User: The target is an RbsD/FucU domain-containing protein from Salinibacterium, possibly just one domain of it: MISAPIIHPPILSALAAAGHKSTIMIADAHFAAATTAGRRATVAYLNFTEGTPLTSDVLATLMQMVPFERYTSMVTPDGFHSPVSAEVEALLGSDVPHDLLEREEFYDLIRGDDLILCIVTGDTRRFANVLVTVGVNTRSTVS

The starting design is a 63-residue minibinder: NIYEYFTERQQRNLLRGLRKLIEEYRSKGPKSEEDKQTLERLEQMFEEAVEAFGEDMLEEVLQ

Co-folded model of the target and the binder:
């Protein structure tokens, strides 16, 4: 067993192949990943049981492996703030740009060729999805 | 702990972001069940973050 924040073999393989502007979808348990994720994406199912893992826990783990330069969420109904959106904002911080897209535009990114990984979580909350964009490593070589 | 390898900048960002959001949720009037669950989750994340980062980082953020 490797000593790393992530030990999942397909996820590690996808992260190792990720480059600048590659995208990663962290999807809630309702998301139809098998029929939506772009043809190049690895689809990893972590949804063993309801509520575990949460989208924010997956993001927190990924952040220790890969730099993110932006994140994208789907526009929610008038005035609704997804609980997951609050958690993601806290994790990534205010200096990371956040894009809000309409449903069709959001789904176009997920269907697109830049998506290298779709992780299906056990998070059952409404709108518990986030698309994160891989940045450039600014911390040189070693951590 | 899922935050074990956060950089100091990530640590400050997480604690500041969670504190701000927790304060916002606590200051609201009557809350929906979704809002109560969100606040509980944010509070749990804050406890886990403090455990991982230590009291010195928490004190820095609270100043």
């Amino acid at each position: 067993m490797i000593s790393a924040p992530i030990i999942h073999p397909p996820i590690l393989s996808a992260l190792a192949a990720a480059g600048h502007k590659s995208t990663i979808m962290i999807a809630d348990a309702h998301f139809a990943a098998a029929t939506t994720a772009g043809r190049r994406a690895t689809v990893a199912y972590l949804n063993f049981t309801e509520g575990t893992p949460l989208t924010s826990d997956v993001l927190a783990t990924l952040m220790q492996m890969v730099p993110f330069e932006r994140y994208t969420s789907m526009v929610t109904p008038d005035g609704f703030h997804s609980p997951v959106s609050a958690e993601v904002e806290a994790l990534l911080g205010s200096d990371v740009p956040h894009d809000l897209l309409e449903r069709e535009e959001f789904y176009d990114l997920i269907r697109g060729d830049d998506l290298i990984l779709c992780i299906v979580t056990g998070d059952t909350r409404r709108f518990a999805n986030v698309l994160v964009t891989v940045g450039v490593n600014t911390r040189s070589t070693v951590s | 702990n899922i935050y074990e390898y956060f950089t100091e900048r990530q640590q400050r960002n997480l604690l500041r972001g969670l504190r701000k959001l927790i304060e916002e949720y606590r200051s609201k009037g009557p809350k929906s069940e979704e809002d109560k669950q969100t606040l509980e989750r944010l509070e749990q994340m804050f406890e886990e973050a403090v455990e991982a980062f230590g009291e010195d980082m928490l004190e820095e953020v609270l100043q």

Where do they meet?

Model: The site is mostly helical, with one stretch of the target running from S56 to Q64 and another from P83 to L91, bordered by loop residues such as P5 and D95. The binder presents its N-terminal loop and two helices. All structures and binding effects here come from computation, with nothing measured.

User: The starting design is the incumbent, the best so far. What does the replacement L42I do to it?

Model: The mutant comes out about level in the prediction, so the incumbent stays. L42, in the binder's second helix, rests against the target's E87, while isoleucine only grazes A86 and E87. Close contact there appears to add little.

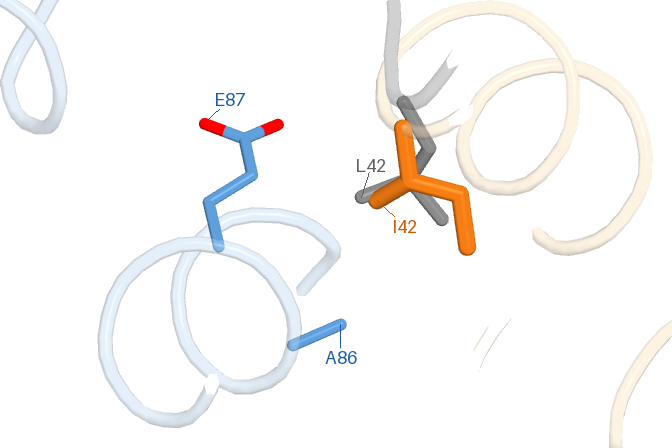
L42I beside the target's A86 and E87, with the old side chain gray, the new one orange and target residues blue. Throughout, dashed lines are the polar contacts of just the one model drawn; the discussion ignores those that don't recur across predictions.

User: What about Y3N, F6V and R41H together?

Model: They are expected to hurt badly, and the binder can no longer be placed reliably. In the incumbent, Y3 covers the target's A60, and F6 lies against A60, M63, Q64 and L91. R41, in the second helix, contacts L54, hydrogen-bonds to S56 and forms salt bridges with D57 and E87. Both aromatic rings and a long positive side chain go at once, so the blame cannot be divided.

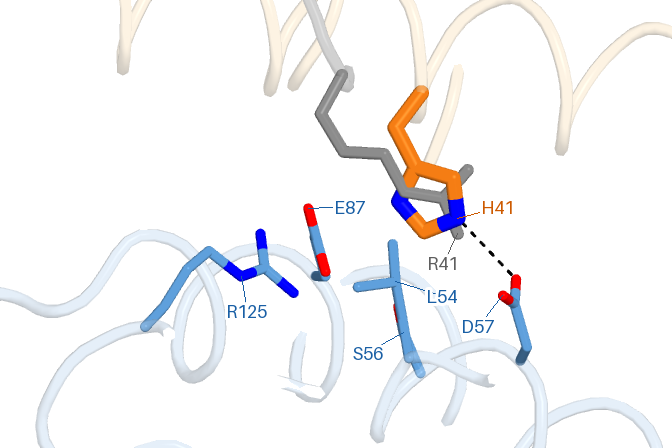
R41H with the target's L54, S56, D57, E87 and R125.

User: And L14W?

Model: This mutant falls far behind in the prediction, with no dependable bound arrangement. L14, in the first helix, sits against the target's A90 and L91. Tryptophan is also hydrophobic, but probably too bulky for that space.

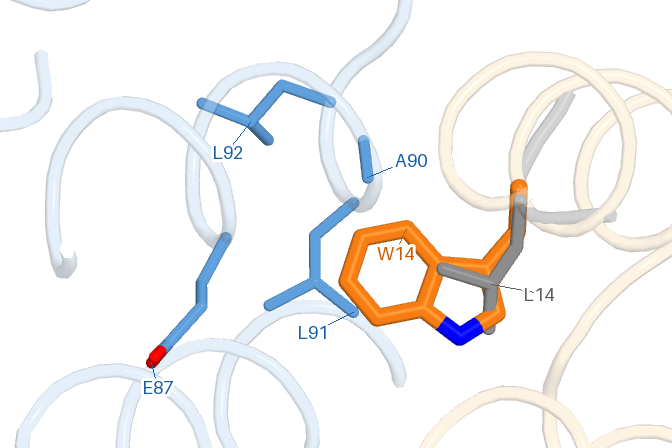
L14W laid onto the earlier design's pose, near the target's E87, A90, L91 and L92.

User: How does Y3N fare alone?

Model: It comes out far behind in the prediction. Tyrosine lies against the target's A60, whereas asparagine finds no lasting partner. The binder's I2 also leaves D57, and F6 leaves A60 and L91, which suggests that the tyrosine helps seat the whole loop. This replacement could account for the earlier triple mutant's result, though it does not clear the other two.

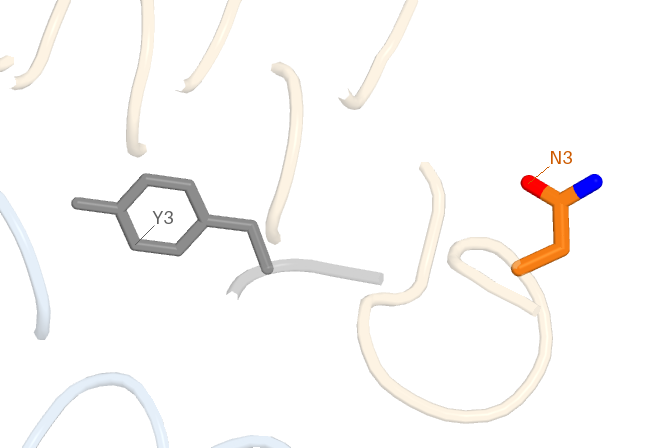
Y3N with the old binder laid onto the new pose, where no target residue is close enough to draw.

User: What happens with G17A, L21D and P30A?

Model: The combination is expected to hurt greatly and leaves the binder's position uncertain. In the first helix, G17 skims the target's A90 and L21 leans on A86, while P30 sits in a loop with no regular partner. An aspartate near the target's acidic E89 is a plausible culprit, but this mutant does not isolate it.

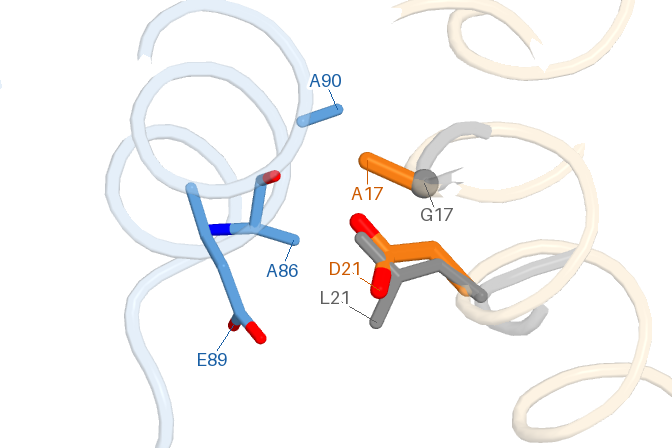
L21D and G17A laid onto the earlier design's pose, beside the target's A86, E89 and A90.

User: What about L21T?

Model: The prediction is essentially unchanged, and the incumbent stays. Threonine only brushes the target's A86, where leucine makes fuller contact. This position seems to tolerate a smaller, uncharged side chain.

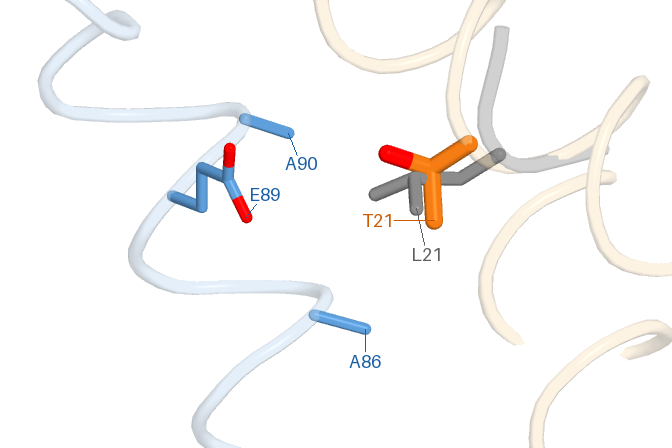
L21T near the target's A86, E89 and A90.

User: How does F6M compare?

Model: It roughly ties in the prediction and is not adopted. Methionine touches the target's A60, Q64 and L91 only lightly and misses M63. Elsewhere, the binder's Y3 loses A60, R9 loses its salt bridge to D95 and R41 loses L54, while L21 gains E89 and A90. A flexible hydrophobic side chain can apparently stand in for the ring, perhaps because the gains offset the losses.

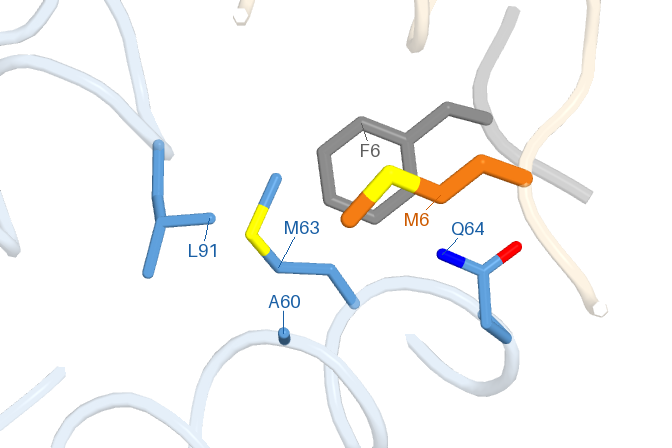
F6M among the target's A60, M63, Q64 and L91.

User: And F6R?

Model: Arginine puts the mutant far behind in the prediction, with no trustworthy placement. The phenylalanine covers a largely nonpolar patch formed by the target's A60, M63 and L91, beside Q64. Since methionine is tolerated, the likely problem is the cost of burying a charge there.

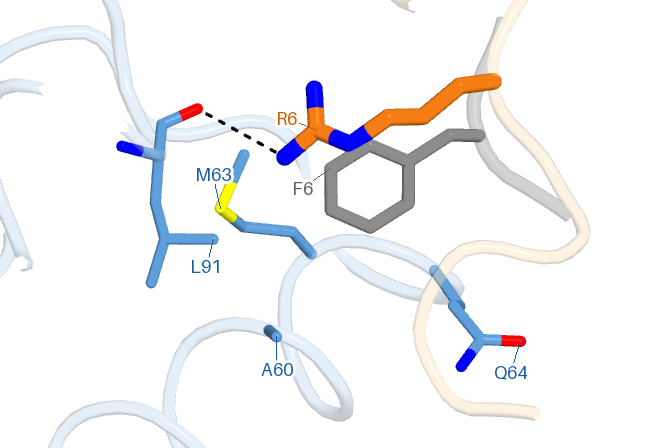
F6R with the target's A60, M63, Q64 and L91.

User: What does M45R do?

Model: It is expected to hurt severely, and no convincing complex emerges. M45, in the second helix, lies against the target's E87 and L91. Arginine might in principle pair with E87, but it would also bring a charge next to L91 and the binder's own R41. Nonpolar contact seems to suit this spot better.

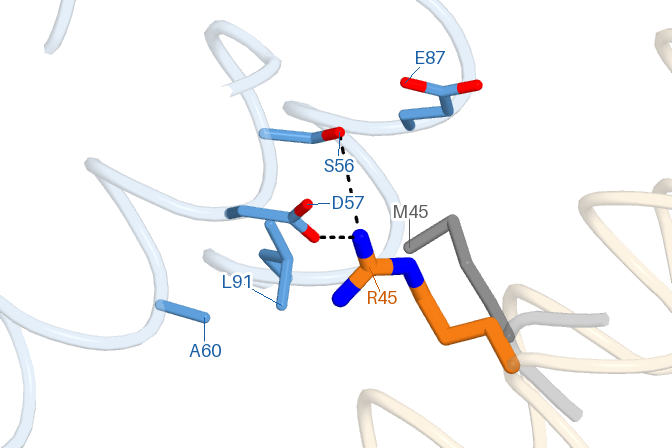
M45R near the target's S56, D57, A60, E87 and L91.

User: How about F6T, L21F and E34F together?

Model: That mutant lands far behind in the prediction and has no settled position on the target. It shrinks F6 to a small polar residue, enlarges L21 beside the target's A86, and removes the acid with which E34, in the second helix, pairs with the target's R126. Any of these could contribute.

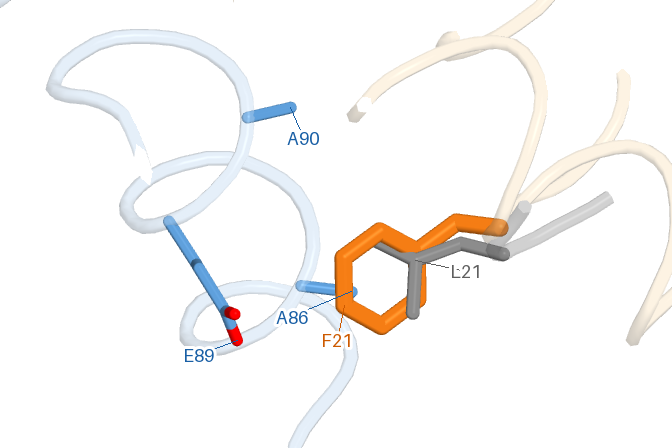
L21F beside the target's A86, E89 and A90.

User: What is the effect of L18A?

Model: It comes out ahead in the prediction and becomes the incumbent. Leucine in the first helix presses against the target's A90, which alanine merely grazes. The binder's L21 now reaches E89 and A90, although F6 loses L91 and R9 loses its salt bridge to D95. Less bulk may let the helix settle differently, but the contacts alone do not clearly explain the gain.

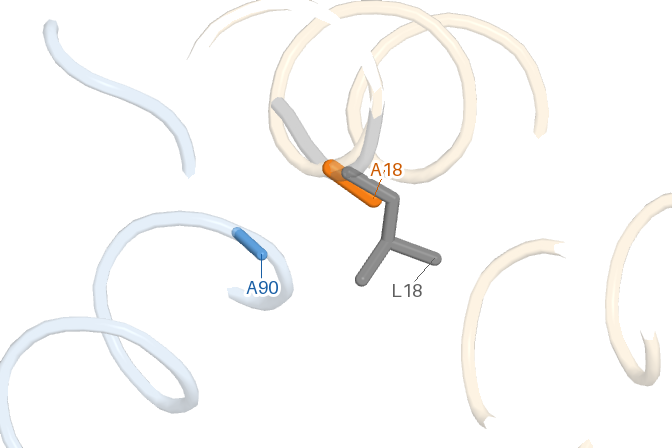
L18A opposite the target's A90.

User: With L18A in place, what do I2V, F6L and L14M do?

Model: Together they are expected to hurt, so the incumbent stays. Valine keeps the target's A60 and the backbone hydrogen bond to Q64 but gives up D57. Leucine at position 6 keeps M63 and Q64 but drops A60, and methionine at 14 keeps L91 but drops A90. The binder's R41 also loses L54. These conservative replacements each thin the contact, which may add up, though none can be singled out.

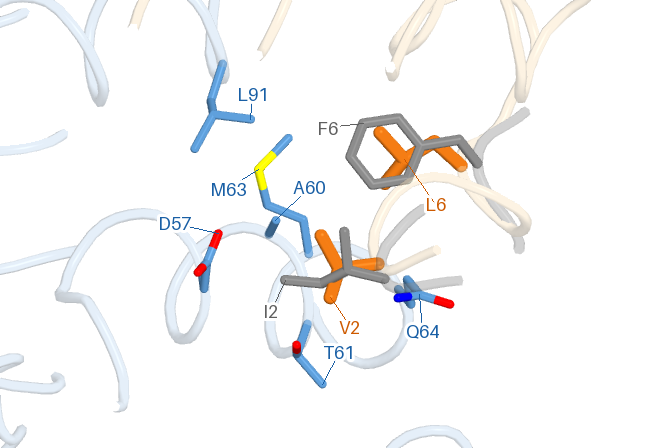
I2V and F6L with the target's D57, A60, T61, M63, Q64 and L91.

User: And P30A by itself?

Model: The prediction hardly moves, and the replacement is not kept. Neither proline nor alanine holds on to the target from this loop, although the binder's I2 loses A60. That makes P30A an unlikely cause of the setback in the earlier triple mutant containing it.

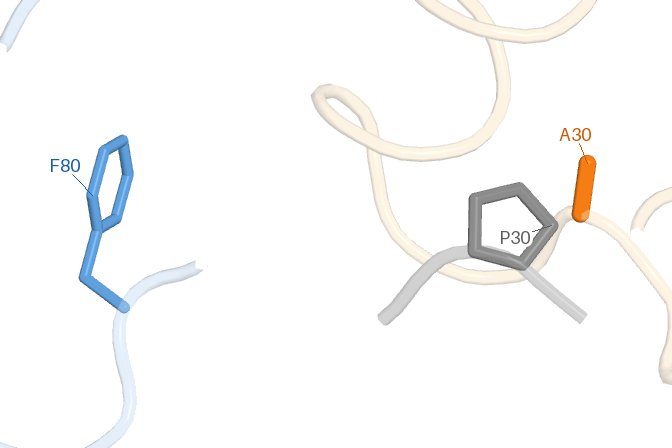
P30A near the target's F80.

User: What about G17K?

Model: This one is expected to help, and it joins L18A in the new incumbent. Where glycine scarcely meets the target's A90, lysine extends along E89, A90 and G93 and forms a salt bridge with E89. The binder's N13 gains a hydrogen bond to D95, and F6 regains L91. There are possible costs, as I2 loses D57 and its backbone bond to Q64, Y3 loses A60, and R41 sits near the target's equally positive R125. The added surface and charge pairing probably outweigh them.

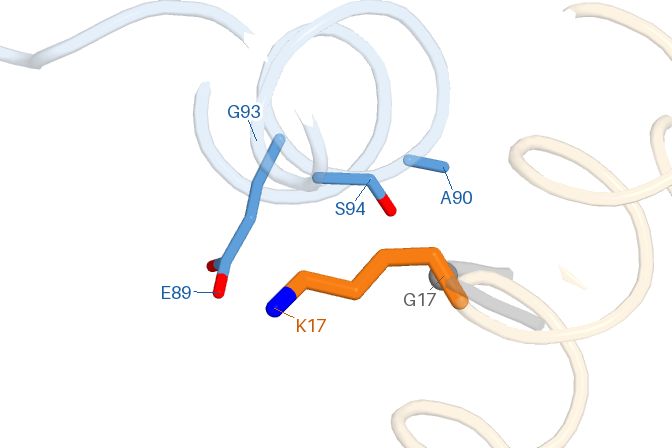
G17K with the target's E89, A90, G93 and S94.

User: How does R9K fare?

Model: It comes out behind in the prediction and is dropped. In this incumbent, R9 in the first helix again has its salt bridge to the target's D95, which lysine hardly reaches. The binder's N13 also loses its hydrogen bond to D95, and K17 loses G93. The charge is the same, so arginine's reach and broader hydrogen-bonding head are the likely advantage.

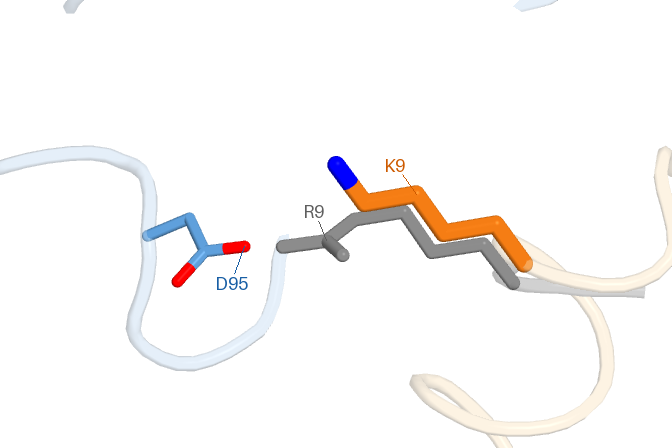
R9K beside the target's D95.

User: What happens with E4A, Y5N and T38A?

Model: The mutant moves ahead in the prediction, and all three carry into the incumbent. Y5 rests on the target's P5 and Q64, while asparagine gives up P5 and hydrogen-bonds to Q64, including through the backbone. Alanine at position 4 brushes Q64, where glutamate has no regular partner. Position 38, in the second helix, touches P83 either way.

The binder's I2 loses T61 but recovers D57 and its backbone bond to Q64, and Y3 returns to A60. A better-seated loop is a reasonable explanation, but no single replacement can take the credit.

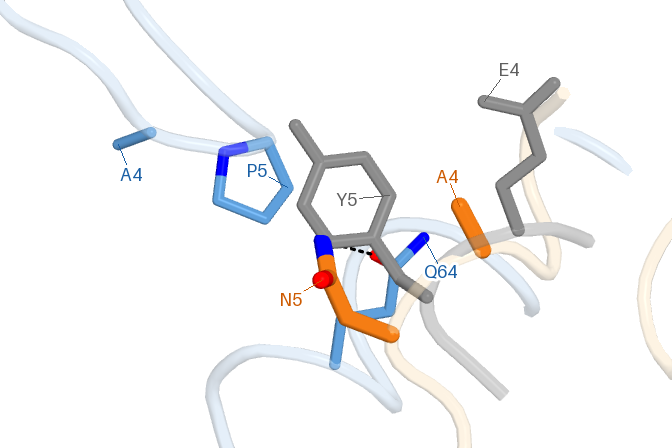
The binder's Y5N and E4A near the target's A4, P5 and Q64.

User: What does E8P do to that design?

Model: It makes no real difference in the prediction, so the incumbent stays. Neither residue engages the target. Proline often disrupts helices, but position 8 lies near the start of the first helix, where it is more easily accommodated.

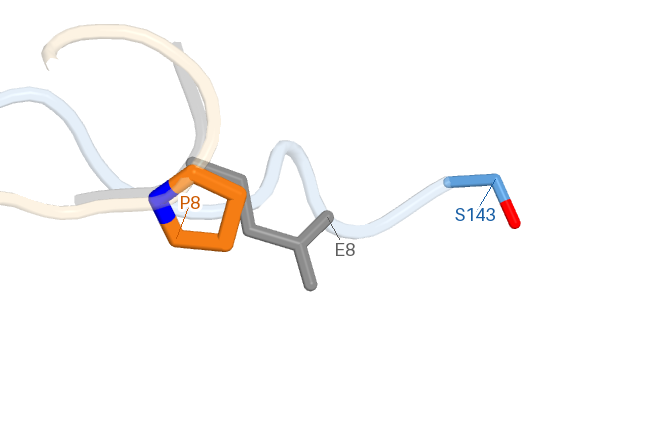
E8P with the target's S143.

User: And E8L?

Model: It is expected neither to help nor to hurt, and is not adopted. Leucine finds no partner on the target either, although the binder's R41 loses its hydrogen bond to S56. Position 8 appears to have little say in the interface.

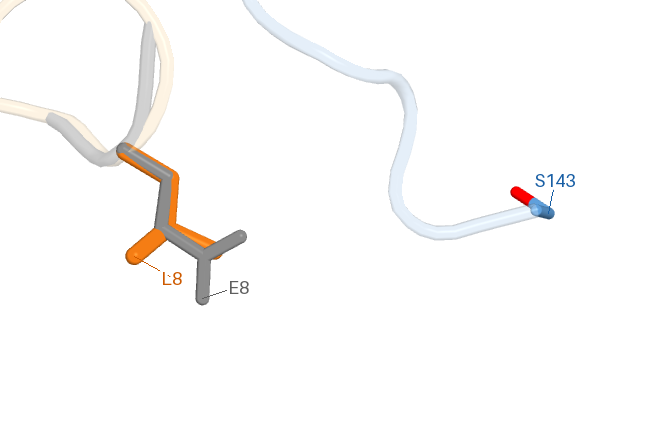
E8L with the target's S143.

User: How about I2G?

Model: The mutant draws about even in the prediction, leaving the incumbent in place. Glycine gives up isoleucine's contacts with the target's D57 and A60 but keeps the backbone hydrogen bond to Q64. The binder's N5 loses its own backbone bond to Q64, and R41 loses its salt bridge to D57. The side chain at position 2 seems dispensable in this design, though the contacts do not show why those losses cost so little.

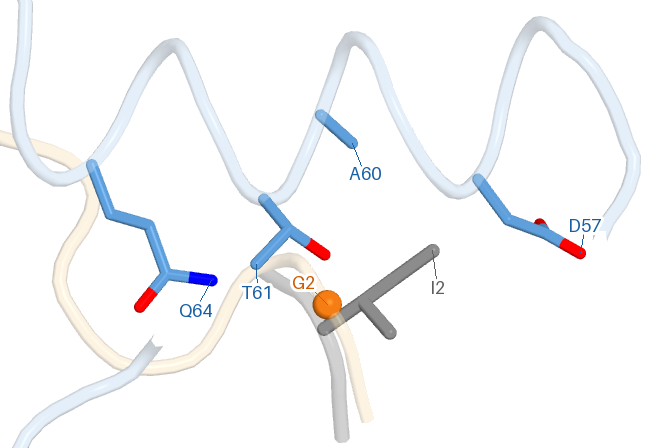
I2G with the target's D57, A60, T61 and Q64.

User: Which design is best overall?

Model: The incumbent carrying E4A, Y5N, G17K, L18A and T38A comes out far ahead of the start in the prediction, and its interface is modelled with confidence. Its sequence is: NIYANFTERQQRNLLRKARKLIEEYRSKGPKSEEDKQALERLEQMFEEAVEAFGEDMLEEVLQ

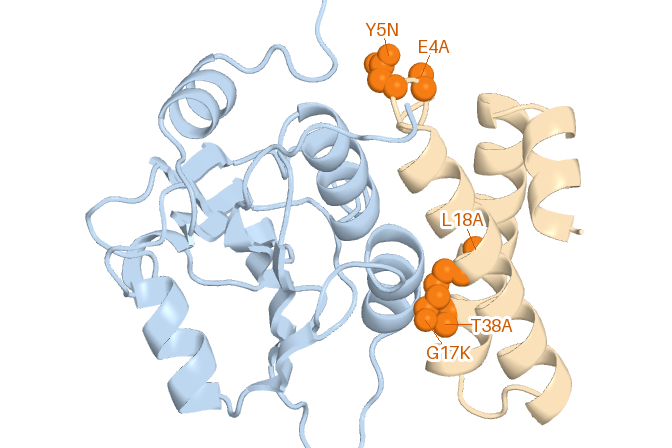
The whole final complex, with the target pale blue, the binder pale orange and side chains that differ from the start shown as orange spheres.

User: What does this target want from a binder?

Model: The predictions favor hydrophobic cover over the target's A60, M63, A90 and L91. In the binder, that means tyrosine at 3, phenylalanine or methionine at 6, leucine at 14 and methionine at 45, with a small alanine at 18.

Around that patch, they favor long positive side chains facing the target's acids, with lysine at 17 for E89 and arginine at 9 for D95. R41 bridges D57 and E87, and N5 hydrogen-bonds to Q64, though neither position is varied alone. Positions 2, 8, 21, 30 and 42 tolerate the single replacements tried.

The predictions argue against arginine at 6 or 45, tryptophan at 14, asparagine at 3 and lysine at 9. Charge is favored at the acidic rim, while the nonpolar center calls for uncharged side chains that fit.